# Side-chain preferences at the interface of a minibinder and a SnoaL-like protein

Target, a SnoaL-like domain-containing protein from Cystobacterineae (possibly a single domain of it): MAKQPVEIVESMLMEIGGRLLFEDDDLSGTLADTNGSPFEFDEGEVERADWDGRGRIAFRARINFVGDTPAEQGENGEKVEATATGSLVHVDGKWTIESATTTSTHVVR

Starting design, a 79-residue minibinder: SVREMFESILDEAYKAKPFKNVPEDELFELFEKAIATAQGKVPYKDVANKLSPKRKKLFLQLSFFIKFVAYKRALEANQ

This is the structural model for those sequences.
């Protein structure tokens, strides 16, 4: 049973987010401007997934990252939202990230 | 040891854009700090706030890279 392009991108959002956290300069700059909390993938939503009919999917997704511990100790975790664009390629029966970058990043209140 | 951990990820690190042109001794220094924070030996903020803006960004990127490699290796071991 073949997955839809959106489902394929959704299944890889954590990996896409992880790649962005160390490779994307704009996201790293935004995170460095926070209070120095380490950030983790929180959640994401695929906005577009365009399959080329062969072995490439172009995507756009919104990905949220959260830092710091939760509010039960009197602090809310900082949230950063990024819009990511890029592509996946199908190689040897597996989808892998060909490219990923952010087009916007901002701290969410 | 921390040196052995560093050497285990060094080839992968130099394939990533942020680290390609970082001298190995500088990268190792930041790696030591990243491991220390990951092990809970020193607060993340205490390390990050003492670094220049450029080195803070690189420290953050390296910290995330370490977690990403661990995540990918755990996935491969379970599949």
């Amino acid at each position: 049973m073949a997955k839809q392009p959106v489902e394929i991108v959704e299944s890889m959002l954590m990996e896409i987010g992880g790649r962005l956290l160390f490779e994307d300069d704009d996201l790293s700059g935004t995170l460095a401007d926070t209070n120095g909390s380490p950030f983790e993938f929180d959640e994401g939503e695929v906005e577009r997934a365009d399959w080329d009919g062969r072995g490439r999917i172009a995507f756009r997704a919104r990905i949220n990252f959260v830092g710091d511990t939760p509010a039960e100790q009197g602090e809310n975790g900082e949230k950063v939202e990024a819009t990511a664009t890029g592509s996946l390629v199908h190689v040897d029966g597996k989808w892998t990230i060909e490219s990923a970058t952010t087009t916007s990043t901002h701290v969410v209140r | 040891s921390v040196r052995e951990m560093f050497e285990s990820i060094l080839d992968e690190a130099y394939k990533a854009k942020p680290f390609k042109n970082v001298p190995e001794d500088e990268l190792f220094e930041l790696f030591e700090k990243a491991i220390a924070t990951a092990q809970g030996k020193v607060p993340y903020k205490d390390v990050a706030n003492k670094l220049s803006p450029k080195r803070k960004k690189l420290f953050l990127q390296l910290s995330f890279f370490i977690k990403f490699v661990a995540y990918k290796r755990a996935l491969e071991a379970n599949q």

The site comprises a helical surface running from target Met14 to Ala32, interrupted by a short acidic turn, and the adjoining loop and strand from Gly36 to Glu40. The binder lays helix 4 across it, with several side chains gathered around target Phe22, while helix 3 meets the loop.

All structures and outcomes here come from computation, and no affinity has been measured. Each candidate is built on the best design so far and compared with it, and its mutations are kept only where stated.

## Helix 4 around target Phe22

Q61L replaces a binder glutamine that lies against target Phe22 and Ser28, hydrogen bonding to Ser28 and to the Phe22 backbone. When it is modeled, the complex is destabilized. The leucine touches target Leu21 and Ser28 but can form neither bond, and nonpolar contact seems a poor substitute.

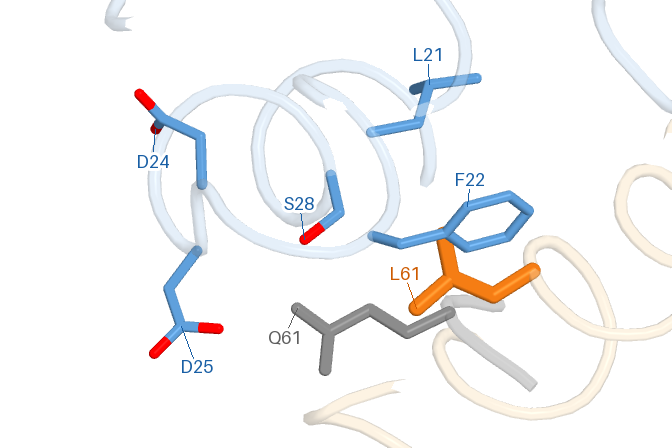
Q61L beside target Leu21, Phe22 and Ser28, with the old side chain in gray, the new one in orange and target residues in blue. Each close-up shows one of several predicted models, with close polar atoms joined by dashes; only those that persist from model to model count as bonds in the text.

F65K puts lysine in place of a binder ring that rests on target Phe22. In the model, it appears to impair binding severely. No reliable pose emerges, so the new contacts are unknown, but a charged group is probably ill suited to covering a phenyl ring.

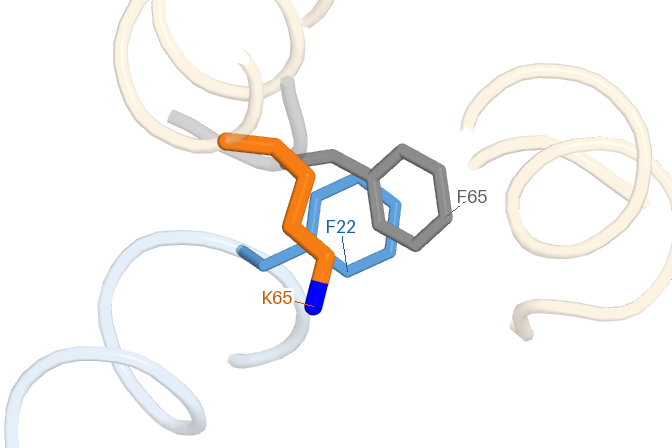
F65K beside target Phe22.

F64Y adds a hydroxyl to the binder ring seated among target Leu21, Phe22, Leu31 and Phe39. The model says it strengthens the interface, and the mutation is carried forward. The tyrosine keeps those neighbors, reaches target Pro38 and hydrogen bonds to the Phe39 backbone. The likely benefit is a polar anchor added with the ring's packing preserved.

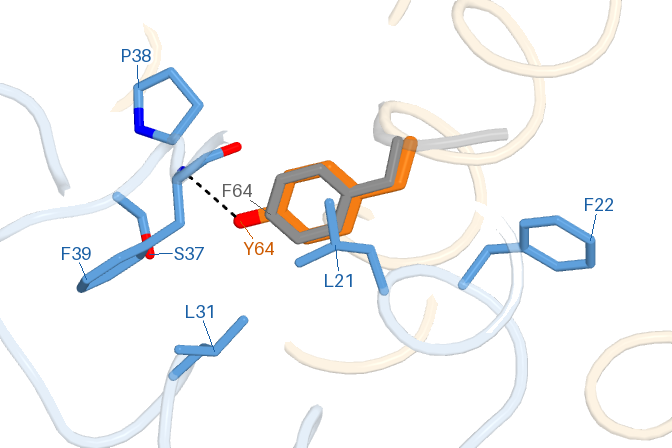
F64Y among target Leu21, Phe22, Leu31, Pro38 and Phe39.

K17A/Y64L changes that tyrosine together with a binder loop lysine whose backbone bonds to target Glu23. When the pair is modeled, the complex is greatly destabilized, and the binder cannot be placed with confidence. Alanine retains a backbone able to bond, whereas leucine lacks both ring and hydroxyl, so Y64L is the likelier cause, although neither mutation is tested alone.

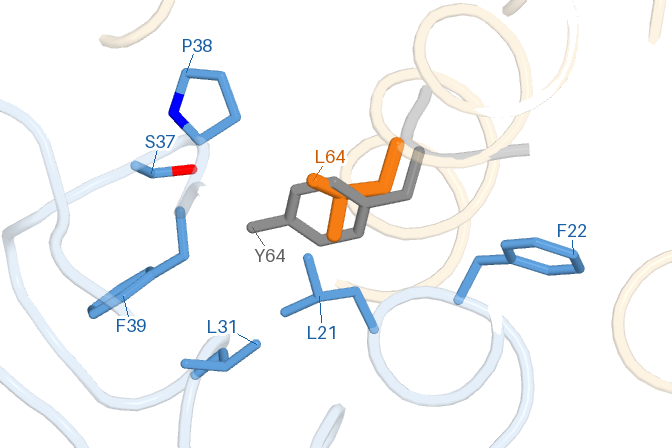
Y64L among target Leu21, Phe22, Leu31 and Phe39.

Q61F exchanges the binder glutamine bonded to target Phe22 and Ser28 for an aromatic residue. Predicted binding appears much impaired, with no dependable pose. Like leucine, phenylalanine cannot supply the hydrogen bonds, and its rigid bulk may add a further penalty.

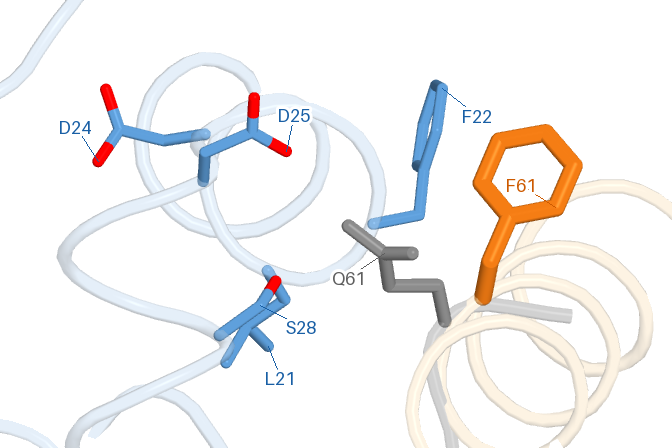
Q61F laid onto the earlier design's pose, near target Phe22, Asp25 and Ser28.

## Along helix 4, from target Met14 to Ala32

Y64F/Y71H removes the binder hydroxyl bonded to target Phe39 and replaces the tyrosine resting on target Met14. The model says the pair weakens the interface greatly. Binder Phe64 stays in its hydrophobic seat without the bond, His71 finds no steady partner, and Phe68 loses touch with target Arg19. Undoing F64Y presumably explains part of the loss, and uncovering the target methionine may add to it.

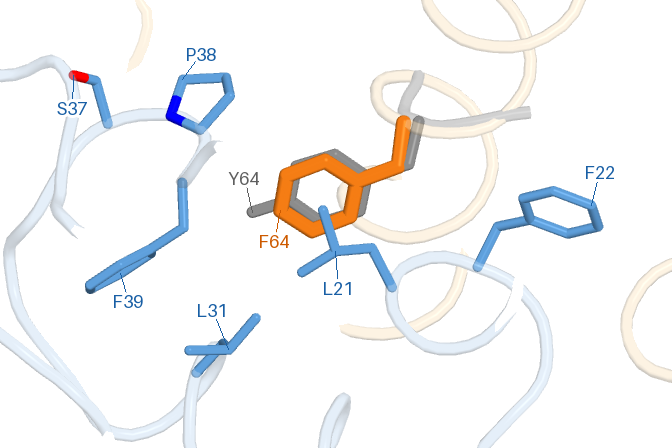
Y64F among target Leu21, Phe22, Leu31 and Phe39.

K57L/Y64L substitutes leucine for both the tyrosine anchored on target Phe39 and a lysine that touches target Ser28 and holds Asp25 by a salt bridge and a backbone hydrogen bond. When these mutations are modeled, the complex is strongly destabilized. No trustworthy pose remains. Losing two polar anchors is a plausible cause, though their shares cannot be separated.

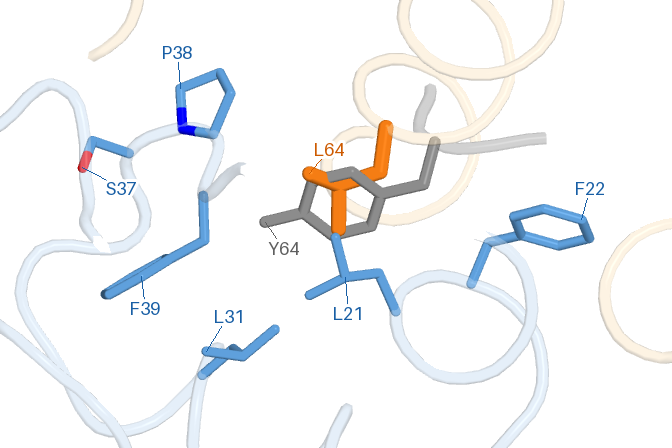
Y64L with target Leu21, Phe22, Pro38 and Phe39.

K57Y changes only the binder lysine paired with target Asp25. It appears to impair modeled binding sharply. The tyrosine still touches target Ser28 but loses every link to Asp25, suggesting that this acidic spot calls for a positive charge.

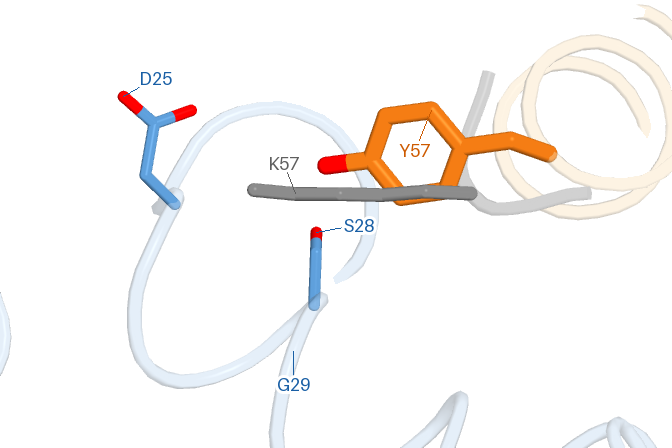
K57Y near target Asp25, Ser28 and Gly29.

L60N places a small amide where a binder leucine meets target Ala32 and Ser37. The model says the interface is about as strong as before, and the mutation is not kept. The asparagine makes no lasting contact, and binder Gln61 loses its bond to the target Phe22 backbone, while binder Tyr71 gains contact with target Glu15. The leucine's packing seems to contribute little.

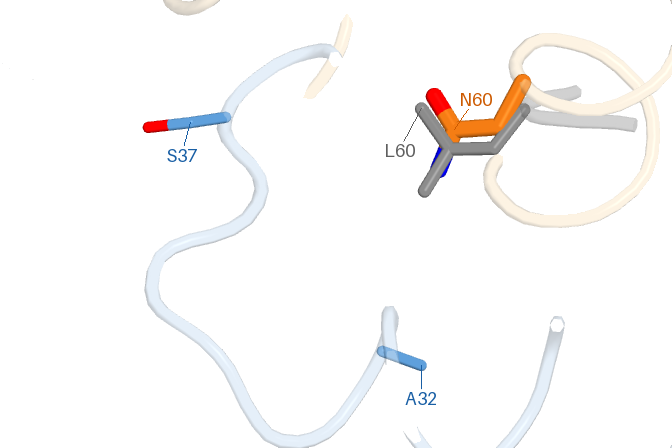
L60N near target Ala32 and Ser37.

F65N/K72E replaces the binder ring on target Phe22 and reverses the charge of the lysine that forms a salt bridge with target Glu15. When the pair is modeled, the complex is heavily destabilized and has no well-defined arrangement. Lost aromatic packing, as with F65K, and repulsion between the glutamates could each contribute.

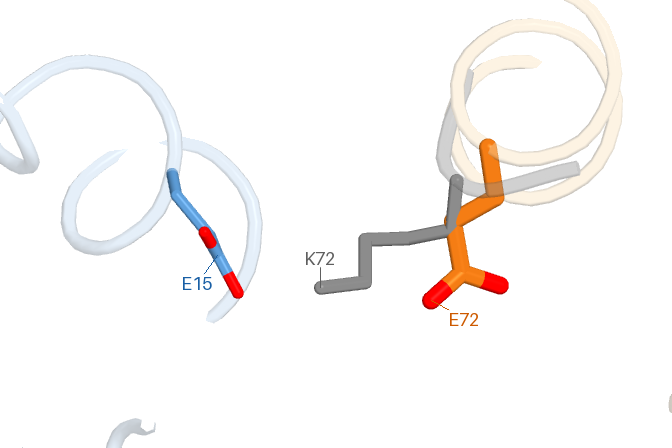
K72E laid onto the earlier design's pose, beside target Glu15.

## The target loop and neighboring helical surface

Y44F removes the hydroxyl from a binder helix 3 tyrosine that, in the best design so far, touches only target Pro38. It appears to enhance predicted binding and is carried forward. The phenylalanine lies along target Gly36, Ser37 and Pro38, while binder Lys45 reaches target Ser37 and binder Lys56 bonds to the target Thr34 backbone. A plain ring may settle more easily against this loop.

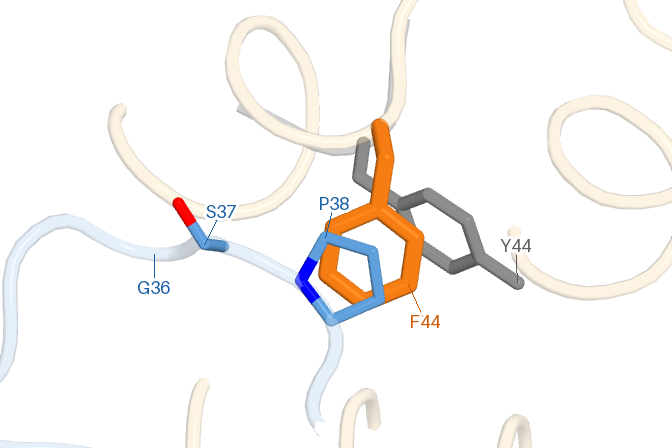
Y44F against target Gly36, Ser37 and Pro38.

L60M/Y71F alters a binder leucine touching target Ala32 and a tyrosine that now only grazes target Met14. The model says the pair strengthens the interface, and both mutations are kept. Binder Met60 spans target Leu31 and Ala32, binder Phe71 covers target Met14 and Glu15, and binder Asn49 gains a bond to the target Asn35 backbone. Broader nonpolar packing at either mutated position could account for the gain.

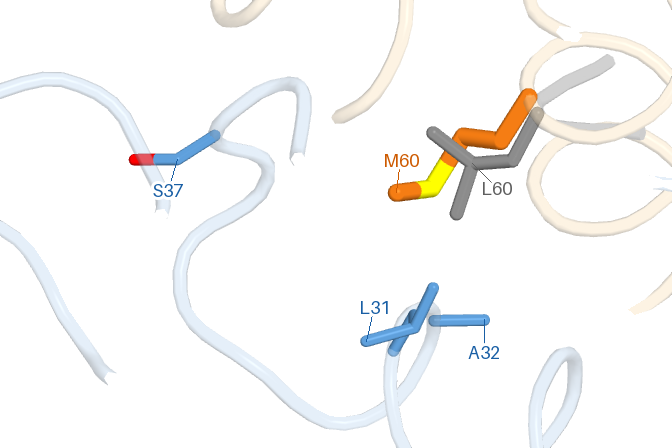
L60M near target Leu31, Ala32 and Ser37.

F44M trades the binder ring lying along target Gly36 to Pro38 for a flexible chain. When it is modeled, the complex is destabilized. The methionine reaches only target Pro38, and a new backbone bond between binder Lys45 and target Gly36 does not make up the difference. The loop probably favors a broad, flat partner.

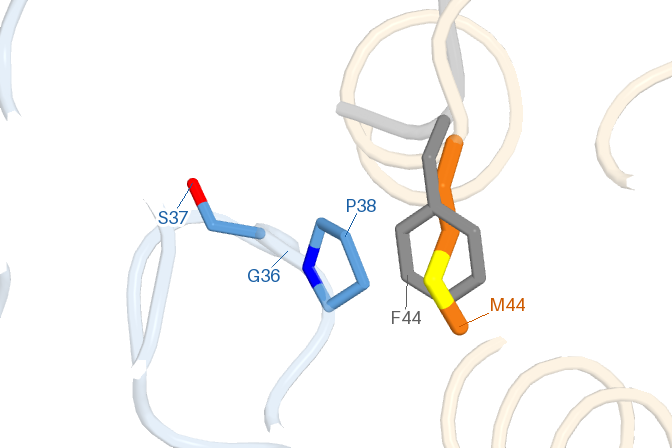
F44M against target Gly36, Ser37 and Pro38.

## The center of the site and its flanks

Q61R/Y64H changes the binder glutamine bonded to target Phe22 and Ser28 and the tyrosine bonded to target Phe39. In the model, the pair appears to enhance binding, and both mutations are carried forward. The arginine preserves the glutamine's bonds, adding a salt bridge to target Asp25 and a bond to the Glu23 backbone. The histidine gives up contact with target Phe22 and Leu31 but bonds to the backbones of both Leu21 and Phe39. A richer polar network is the likely reason, though neither mutation can be credited alone.

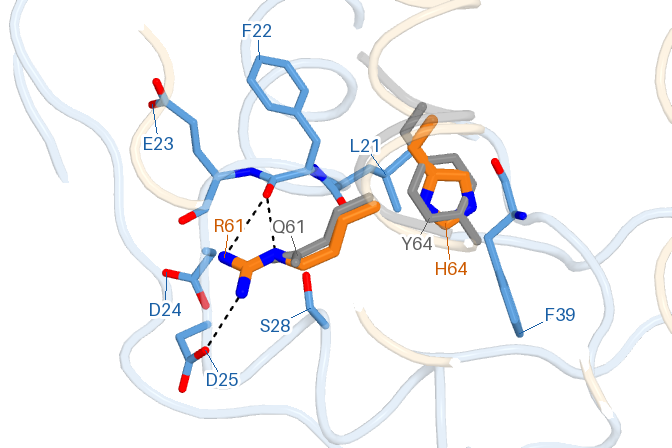
Q61R/Y64H among target Leu21, Phe22, Glu23, Asp25, Ser28 and Phe39.

N49S/F71Y shortens a binder asparagine that brushes target Asn35 and Gly36 and returns a hydroxyl to the ring on target Met14 and Glu15. The model says interface strength is essentially unchanged, and neither mutation is kept. The serine has no steady partner, and the tyrosine retains target Met14. Unless opposing effects cancel, binder position 49 matters little and position 71 accepts either ring.

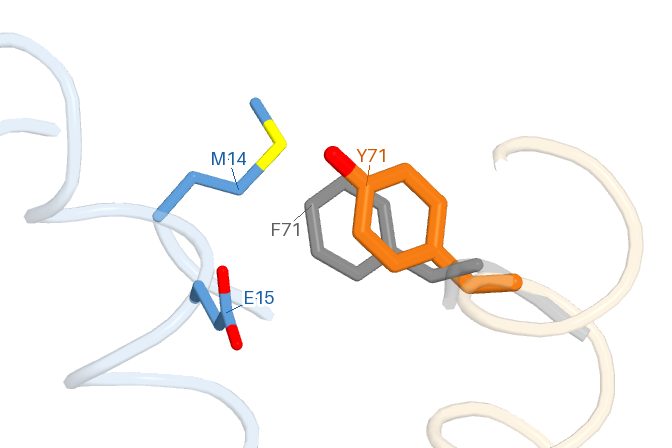
F71Y beside target Met14 and Glu15.

F65M/E76Q replaces the binder ring on target Phe22 and neutralizes a glutamate with no persistent target contact. When the pair is modeled, the complex is destabilized. The methionine still touches target Phe22 and the glutamine remains unengaged, so the contacts alone do not explain the loss. A preference for ring-to-ring packing would fit all the candidates at position 65, but an effect of E76Q is not excluded.

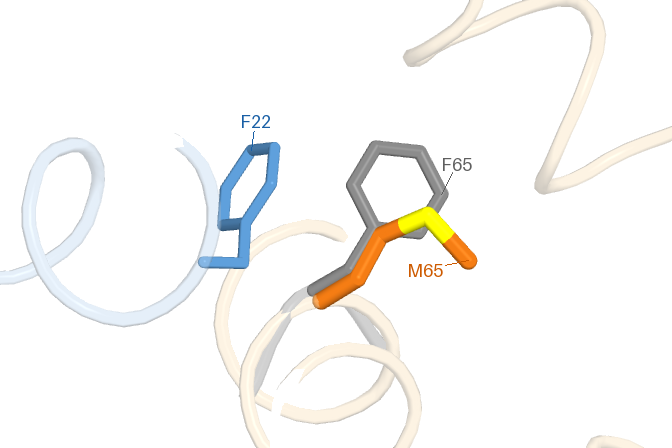
F65M beside target Phe22.

R61H replaces the binder arginine that links target Phe22, Glu23, Asp25 and Ser28. It appears to impair computed binding greatly. The histidine keeps the bonds to target Phe22 and Ser28 but loses the Asp25 salt bridge and the Glu23 bond, and binder Lys56 and Lys57 also lose bonds to the target backbone. A short, largely neutral ring probably cannot match arginine's reach and charge.

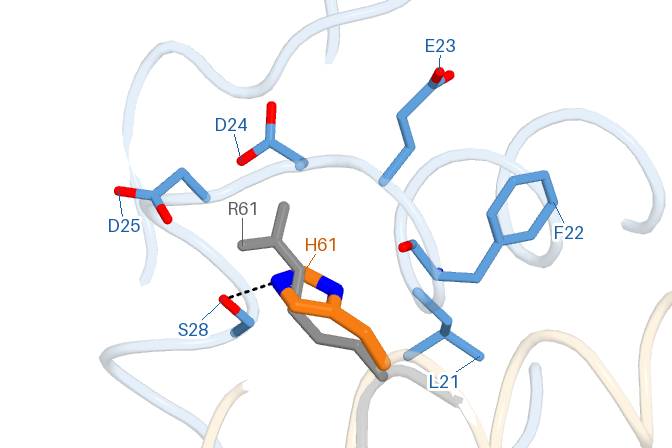
R61H near target Phe22, Glu23, Asp25 and Ser28.

F44W enlarges the binder ring on target Gly36, Ser37 and Pro38. The model says it leaves the interface about as strong, and the mutation is not kept. Tryptophan covers the same residues, while binder Lys56 loses its hold on target Ala32 and Thr34 and binder Lys17 gains a salt bridge to target Asp25. The larger ring seems tolerated, with these shifts perhaps offsetting one another.

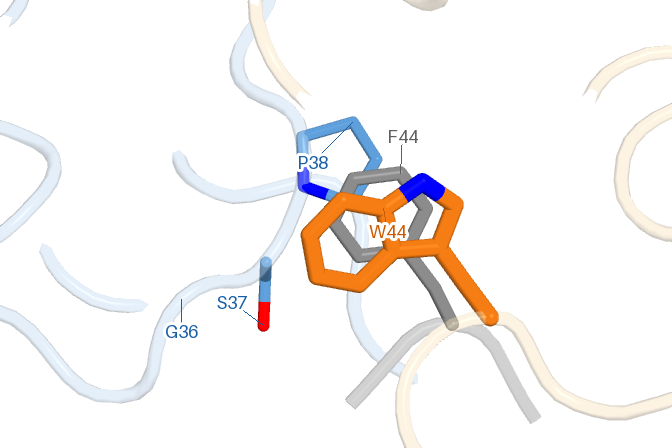
F44W against target Gly36, Ser37 and Pro38.

## The interface as a whole

The best design overall is the Q61R/Y64H candidate: SVREMFESILDEAYKAKPFKNVPEDELFELFEKAIATAQGKVPFKDVANKLSPKRKKLFMRLSHFIKFVAFKRALEANQ

It differs from the start by Y44F/L60M/Q61R/F64H/Y71F. Its interface is modeled with confidence and is predicted to be far stronger than that of the starting design.

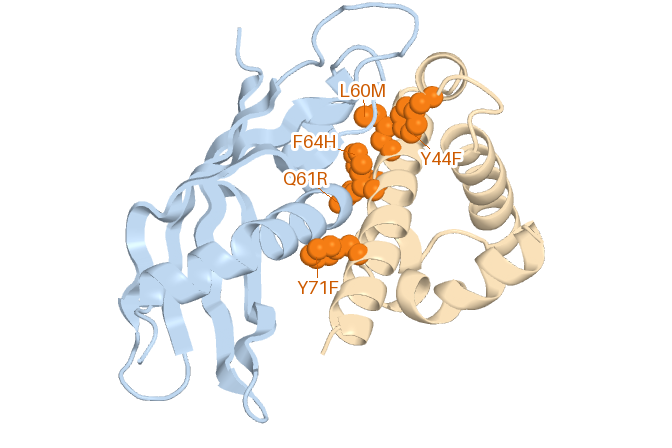
The whole final complex, with the target in pale blue, the binder in pale orange and side chains that differ from the start as orange spheres.

The predictions favor a binder helix that combines aromatic packing around target Phe22 with positive charge beside target Asp25. On the binder, this means phenylalanine at 65, lysine at 57 and a flexible hydrogen-bond donor at 61. Position 64 favors a ring that can bond to the target backbone, and the best combination seen is His64 with Arg61.

On the flanks, the predictions favor phenylalanine or tryptophan at binder position 44, against the target loop, and phenylalanine or tyrosine at 71, over target Met14. Binder position 60 is more permissive, with methionine in the best design. Binder Phe68 and Lys72 both meet target Glu15, though neither is tested alone.

The models disfavor leucine or rings at binder position 61, loss of the charge at 57, nonaromatic residues at 65 and methionine at 44. Leucine at 64, histidine at 71 and glutamate at 72 also look worth avoiding, on the weaker evidence of paired mutations.